Interviewer: The target is a MazG nucleotide pyrophosphohydrolase domain protein from Leptospira weilii: MIPNEVFEKIILERIRQESLREEGKFKYTAATPCLREELKLSILVEEVGEVAKCLNESQHGTHALEKELIQIMAVCLAWLESDSFR

The starting binder is a nanobody, numbered sequentially along its chain: QVQLVESGGGSVQAGGSLRLSCAASGVISSIKAMGWFRQAPGKQREFVAAILIPSGYPYYADSVKGRFTITRDNAKNTMYLQMDSLKPEDTAVYYCNALSEDDDDDTPFYWGQGTQVTVSS

Co-folded model of the target and the binder:
Amino acid sequence: MIPNEVFEKIILERIRQESLREEGKFKYTAATPCLREELKLSILVEEVGEVAKCLNESQHGTHALEKELIQIMAVCLAWLESDSFR
Amino acid sequence: QVQLVESGGGSVQAGGSLRLSCAASGVISSIKAMGWFRQAPGKQREFVAAILIPSGYPYYADSVKGRFTITRDNAKNTMYLQMDSLKPEDTAVYYCNALSEDDDDDTPFYWGQGTQVTVSS
């Protein structure tokens, strides 16, 4: 059963990632028009790597692990919103 | 910290219009985005709209696209949600939120107290 707060966090993280792109901290998101699918995969794999780092540092069920999982979900949401899926 | 105060809620007939306001105070320079969520009785809170700062680029939930318009007045640090062609399904408590990236914040999103919108048939 998924808590309501998790869905809100994913949407808010999705918006946060776009604000970082606008600031120039990211060149693109997975929602960026005309972005190659391989680059979208690279964005996602980078976030998966952050989860692995948290687990290697024994941060299971912590705030840090939750934040990384939410970031992964936000990348997936951006990809599903993109021109790949019109 | 950031404080958000919503206003402009009320009751209207279906097909009517309302404009919600959200005034931001506190560490305003750290605000990177603002938005609206809503919660109807017995339902989960859902996304309505958001606006990026400083670009003003808007995002909308599919259910409100074409009917709602989000804007921001940077001089007043106030965000607005113009709600047109209101339907009974839009009845909810509307919550303002803001993304604030300050240096000590584990949860960079702030919420207002909510304002009631009621749309009668």

Where do they meet?

Designer: Mainly along a target helix, where hydrophobic Ile11, Leu12 and Ile15 lie among charged Glu8, Arg16, Glu18, Glu22 and Glu23. The binder covers it with framework residues and all three CDR loops. The structures and binding effects here are computed from modelled interfaces, not measured.

Interviewer: What do Glu101Ile and Phe109Tyr do in the binder's CDR3?

Designer: Together they are expected to enhance affinity, and this mutant becomes the parent. Ile101 trades a salt bridge with target Arg16 for hydrophobic contact with Leu20. Tyr109 stays against target Leu12 and adds a hydrogen bond to its backbone. Either could be responsible.

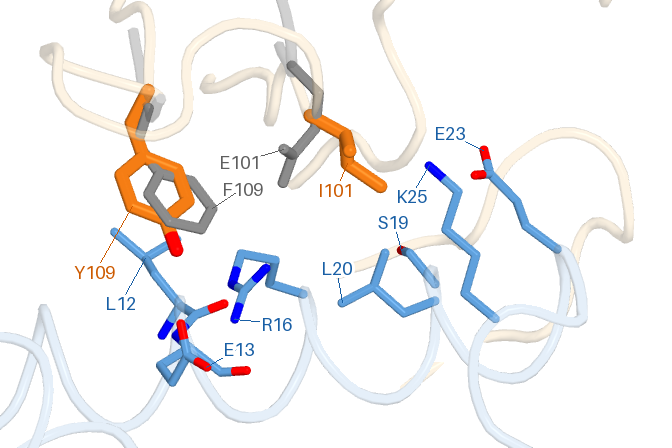
Glu101Ile and Phe109Tyr near target Leu12, Arg16 and Leu20, with old side chains gray, new ones orange and target residues blue. These views use one predicted model apiece and draw its polar contacts as dashes; the discussion ignores those that don't recur across predictions.

Interviewer: And Leu52Tyr with Pro54Lys, in CDR2?

Designer: Affinity is expected to rise, so both carry forward. Leu52 touches target Glu18 and Glu22, while the larger tyrosine also covers Ile15 and Ser19. Lys54 hydrogen-bonds to the target's Glu22 backbone, where proline has no lasting contact. Binder Tyr59 also gains contacts with target Ile15 and Glu81.

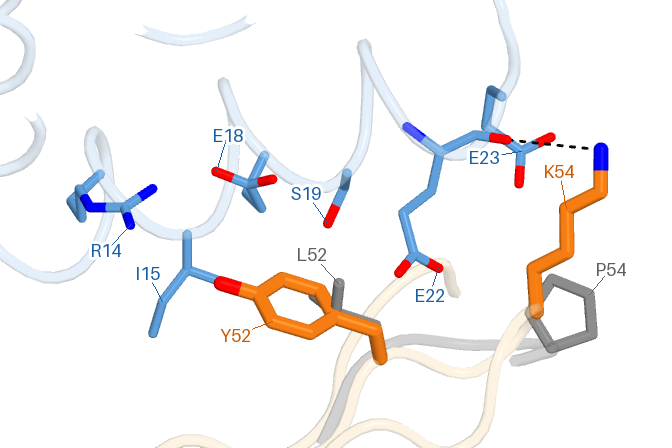
Leu52Tyr and Pro54Lys beside target Ile15, Glu18, Ser19 and Glu22.

Interviewer: What about Tyr52Val with Tyr109Leu?

Designer: That is expected to reduce affinity sharply, and no reliable binding pose emerges. Both rings give way to smaller side chains, which probably cover too little of the target helix around Ile15 and Leu12.

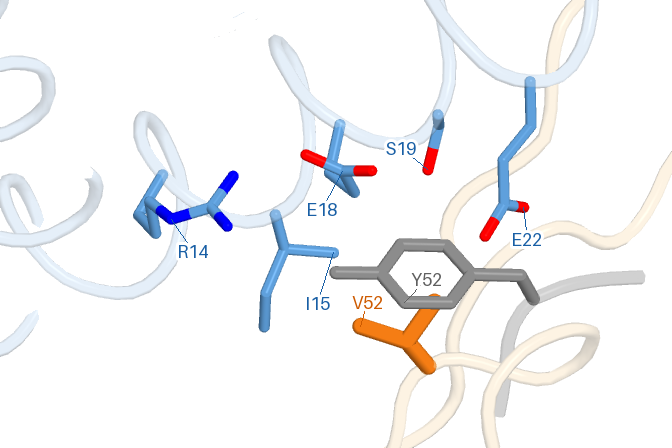
Tyr52Val near target Ile15, Glu18 and Glu22.

Interviewer: Leu99Glu and Thr107Lys, in CDR3?

Designer: A large loss of affinity is expected, again without a dependable pose. In the parent, both residues touch target Arg16, and Leu99 also meets Ile15. Glutamate may bring charge into a hydrophobic contact, and lysine may repel the arginine.

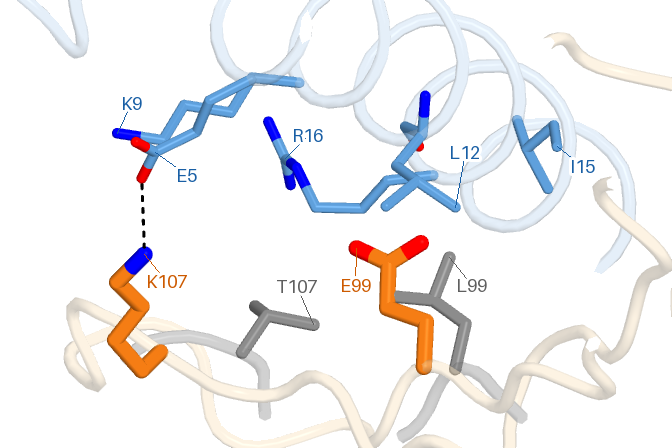
Leu99Glu and Thr107Lys near target Ile15 and Arg16.

Interviewer: How does Ala33Val in CDR1 fare with Tyr52Arg?

Designer: The pair is expected to reduce affinity. Val33 rests on target Ile15 and Arg16, improving on alanine's faint contact. Arg52 forms a salt bridge with target Glu22 but approaches the like-charged Arg21. The binder shifts, losing hydrogen bonds from Gln44, Lys54 and Tyr59, which may outweigh the gains.

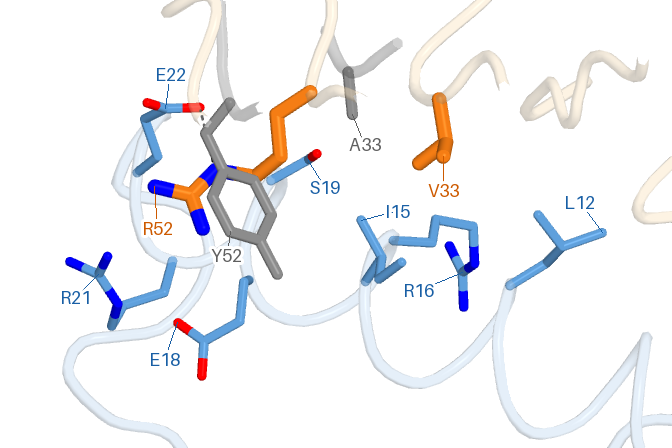
Ala33Val and Tyr52Arg among target Ile15, Arg16, Arg21 and Glu22.

Interviewer: Tyr109Trp by itself?

Designer: This substitution is expected to enhance affinity, and it joins the parent. Tyrosine lies against target Leu12, whereas tryptophan spans Leu12 and Ile15, probably burying more hydrophobic surface. Elsewhere, binder Trp111 reaches target Leu12, and Asp105 pairs with target Lys25, although Asp106 loses a salt bridge to target Lys67.

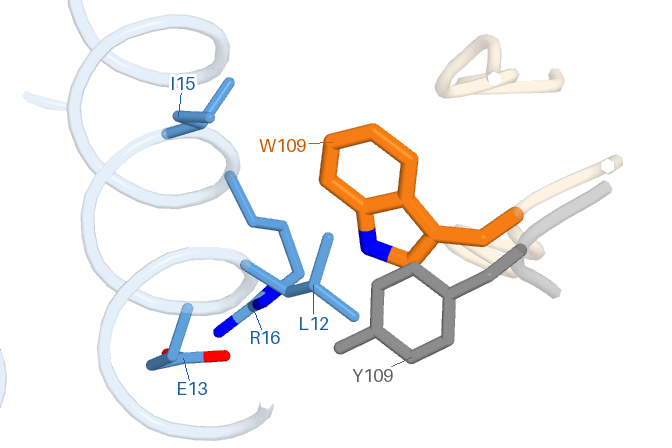
Tyr109Trp beside target Leu12 and Ile15.

Interviewer: What happens with Lys54Thr?

Designer: Expected affinity is essentially unchanged, so the parent keeps lysine. Threonine replaces the hydrogen bond to the target's Glu22 backbone with one to Glu23. Positive charge seems unnecessary at this position.

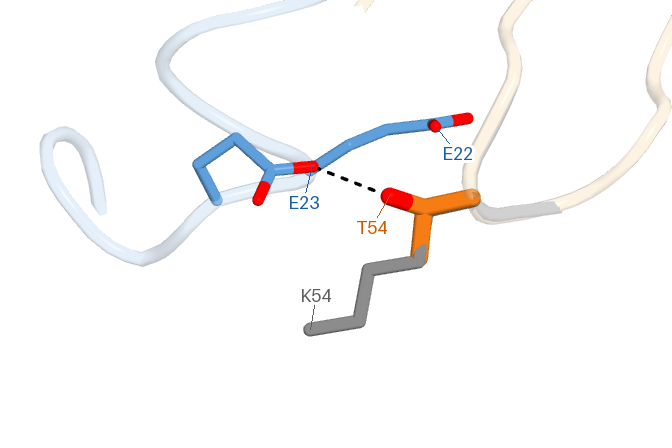
Lys54Thr near target Glu22 and Glu23.

Interviewer: And Tyr52Ile with Trp109Pro?

Designer: They are expected to reduce affinity greatly. Ile52 retains target Glu22 but lets go of Ile15 and Glu18. Pro109 only grazes target Leu12, and binder Tyr59 loses its contacts too. Binder Leu99 picks up target Leu12 and Ile15, apparently too little to replace two rings.

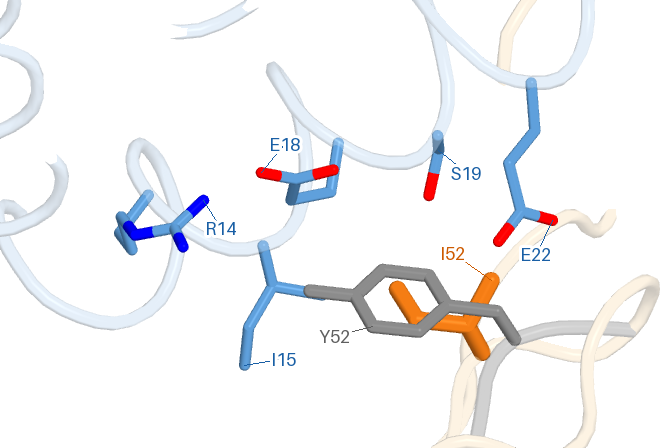
Tyr52Ile beside target Ile15, Glu18 and Glu22.

Interviewer: What does Thr107His do?

Designer: Little change in affinity is expected, and threonine stays. Histidine keeps the contact with target Arg16, adds a hydrogen bond to it and reaches Leu20. However, binder Asp105 loses its salt bridge with target Lys25, so the effects may cancel.

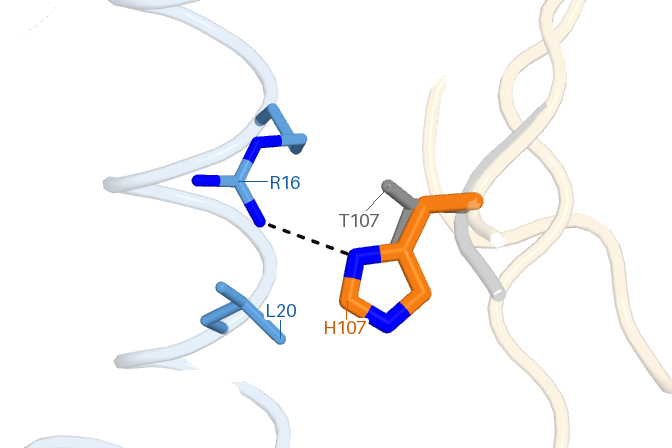
Thr107His beside target Arg16 and Leu20.

Interviewer: Suppose Tyr52Ile comes alone?

Designer: It is expected to reduce affinity, though less than alongside Trp109Pro. Isoleucine touches target Ser19 and Glu22 but leaves Ile15 and Glu18. Binder Tyr59 again disengages, suggesting that Tyr52 helps seat the rest of CDR2. The milder loss implies that proline at 109 carries its own cost.

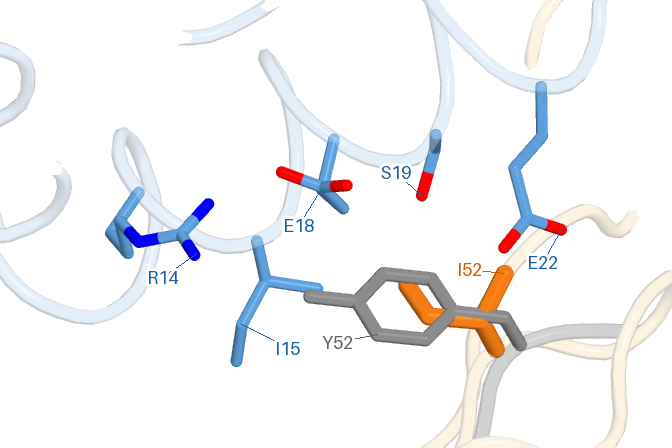
Tyr52Ile near target Ile15, Glu18, Ser19 and Glu22.

Interviewer: Ala50Ser in CDR2, together with Leu99Val?

Designer: Expected affinity falls steeply. Ala50 sits against target Ile15, which the more polar serine hardly reaches. Val99 keeps target Arg16 and adds Ile15, but binder Tyr59 slips off target Arg14 and Ile15. Poorer packing around Ile15 is plausible, though the contacts don't fully explain so large a drop.

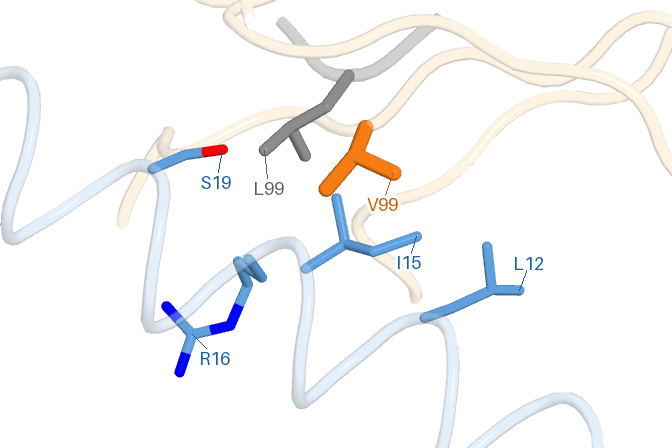
Leu99Val beside target Ile15 and Arg16.

Interviewer: And Tyr52Arg on its own?

Designer: Lower affinity is expected. Arginine gains the salt bridge to target Glu22, but sits near Arg21 and gives up Ile15, as does binder Ala50. Neither arginine nor isoleucine matches tyrosine, suggesting that the ring's broad fit along the helix matters more than charge or hydrophobicity alone.

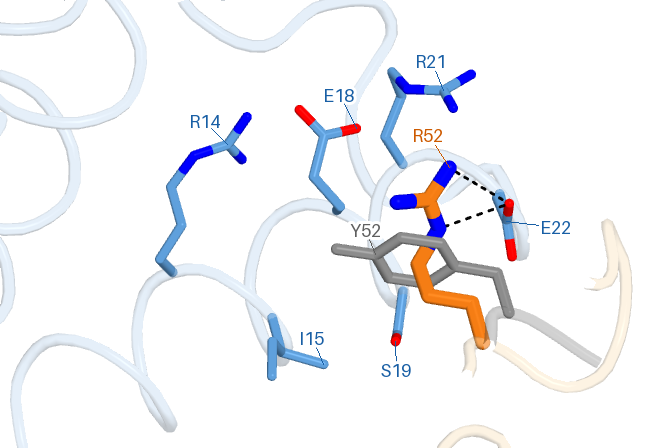
Tyr52Arg among target Ile15, Glu18, Arg21 and Glu22.

Interviewer: What about Tyr52Asn with Asp105Val?

Designer: This mutant is expected to reduce affinity severely, and its placement is uncertain. Asparagine probably cannot span target Ile15, Glu18 and Glu22 as tyrosine does, and valine cannot keep CDR3's salt bridge to target Lys25.

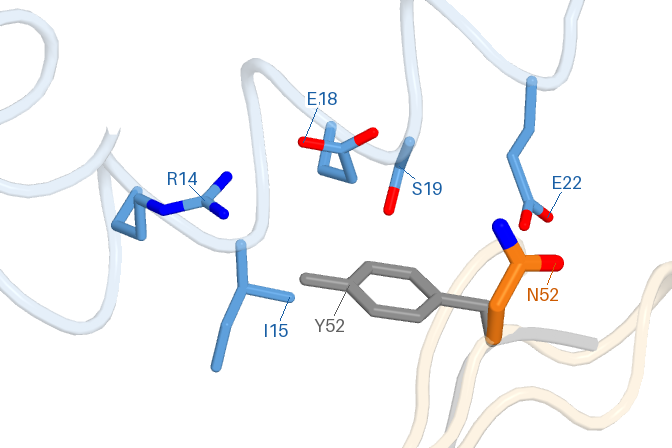
Tyr52Asn laid onto the parent's pose, near target Ile15, Glu18 and Glu22.

Interviewer: Lys32Ala in CDR1, with Leu99Asp?

Designer: Much weaker affinity is expected, with no trustworthy pose. Alanine removes the salt bridge to target Glu23. Aspartate could in principle pair with target Arg16, yet both mutants with an acid at 99 fare badly. Leucine may suit the arginine's hydrocarbon stem better, though neither mutant isolates that.

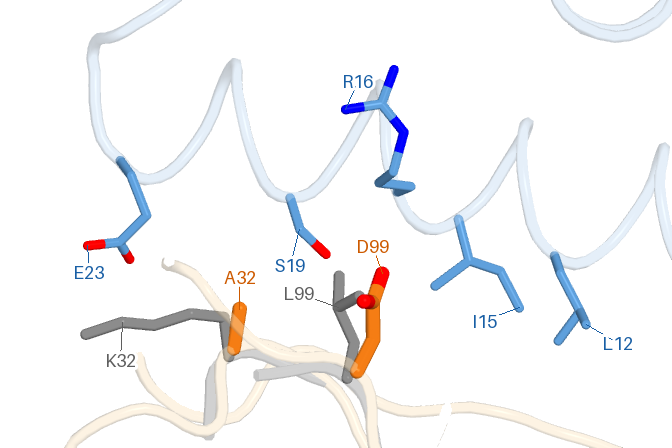
Lys32Ala and Leu99Asp laid onto the parent's pose, near target Arg16 and Glu23.

Interviewer: How about Lys32Arg?

Designer: Affinity is expected to hold about level, and lysine remains. Arginine preserves both the packing and the salt bridge with target Glu23, so either long, positive side chain appears to serve.

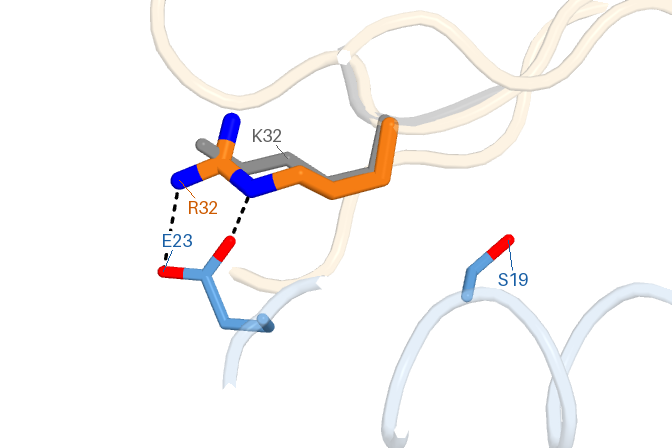
Lys32Arg beside target Ser19 and Glu23.

Interviewer: And Lys32Gly with Ser55Pro?

Designer: These are expected to reduce affinity. Gly32 has no side chain to pair with target Glu23. Pro55 touches target Glu22 but lacks serine's hydroxyl and backbone NH, and both hydrogen bonds disappear, along with that of binder Lys54. The target's acidic patch seems to be left short of partners.

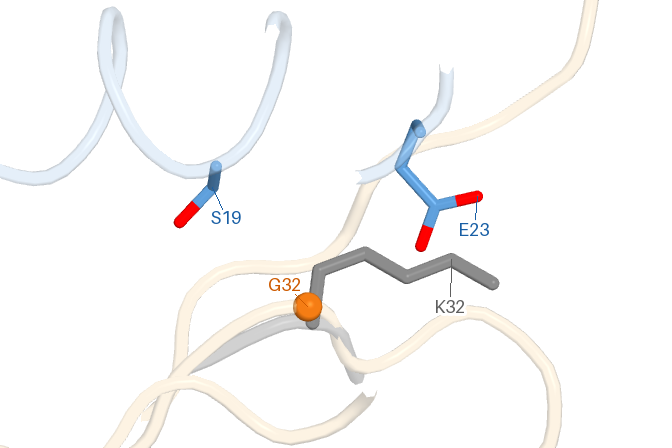
Lys32Gly near target Ser19 and Glu23.

Interviewer: What does Tyr59Gly do in CDR2?

Designer: A drop in affinity is expected. Tyrosine lies against target Arg14 and Ile15 and hydrogen-bonds to Glu81. Glycine keeps none of this, and binder Ala50 also leaves target Ile15. As a lone substitution, it supports a contribution from Tyr59 itself.

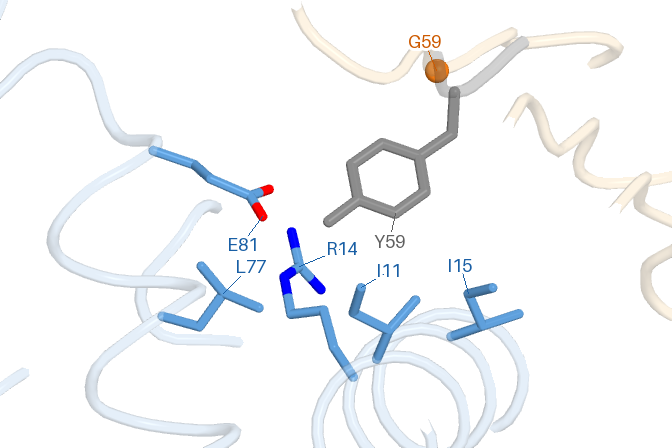
Tyr59Gly near target Arg14, Ile15 and Glu81.

Interviewer: Lys32Tyr with Tyr59Glu?

Designer: The combination is expected to reduce affinity. Tyr32 touches target Ser19, Glu23 and Lys25 but forfeits the salt bridge. Glu59 finds no stable partner, even with target Arg14 nearby, perhaps because Glu81 repels it or simply because the ring is gone.

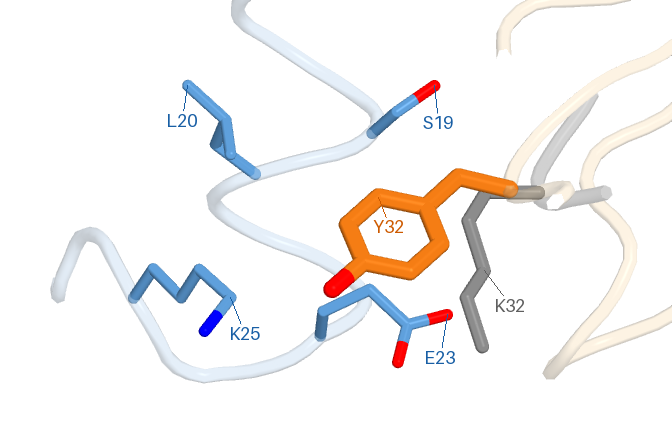
Lys32Tyr beside target Ser19, Glu23 and Lys25.

Interviewer: And Lys32Gln with Trp109Phe?

Designer: Affinity is expected to fall a long way. Gln32 touches target Glu23 without a salt bridge, and Phe109 meets target Leu12 and Ile15 with a smaller ring. Binder Ala50 and Asp105 lose their partners too. These modest changes may add up, but don't clearly account for the size of the loss.

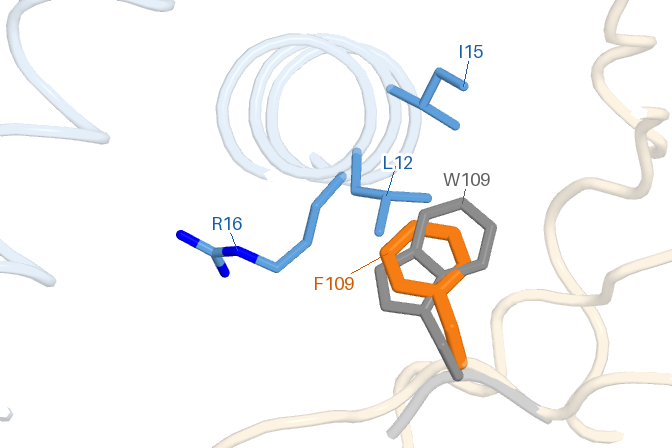
Trp109Phe beside target Leu12 and Ile15.

Interviewer: Which design comes out best overall?

Designer: The parent established by Tyr109Trp. Relative to the start, it carries Leu52Tyr, Pro54Lys, Glu101Ile and Phe109Trp. Its interface is confidently modelled, and its expected affinity is greatly enhanced.

Its sequence is: QVQLVESGGGSVQAGGSLRLSCAASGVISSIKAMGWFRQAPGKQREFVAAIYIKSGYPYYADSVKGRFTITRDNAKNTMYLQMDSLKPEDTAVYYCNALSIDDDDDTPWYWGQGTQVTVSS

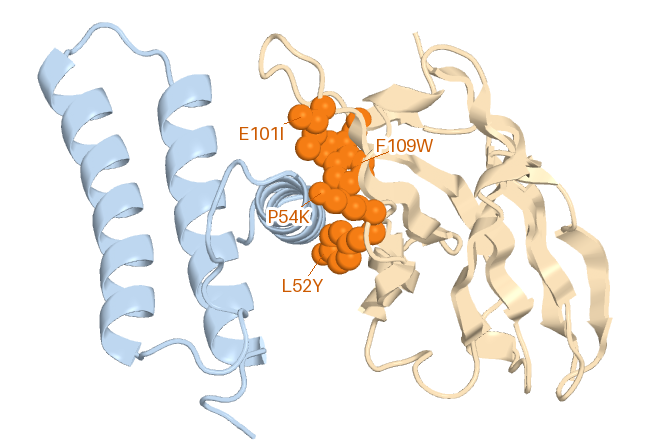
The whole final complex, with the target pale blue, the binder pale orange and side chains that differ from the start as orange spheres.

Interviewer: What does this target want from a binder?

Designer: The predictions favor broad aromatic cover of its helix: Trp109 over target Leu12 and Ile15, Tyr52 across Ile15, Glu18 and Glu22, and Tyr59 between Arg14, Ile15 and Glu81. Single substitutions support each. The binder's framework completes the cover, with Phe37, Phe47 and Trp111 around target Glu8, Ile11 and Leu12.

Less directly, they favor nonpolar Ala50, Leu99 and Ile101 against target Ile15, Arg16 and Leu20, respectively. At the acidic patch, they favor lysine or arginine at binder position 32 for target Glu23, and hydrogen bonding from Ser55 to target Glu22. Binder position 54 accepts lysine or threonine, and 107 accepts threonine or histidine.

They argue against shrinking the three aromatic residues or trading Tyr52 for a salt bridge. From paired substitutions only, they also caution against acids at 99 and losing the positive charge at 32.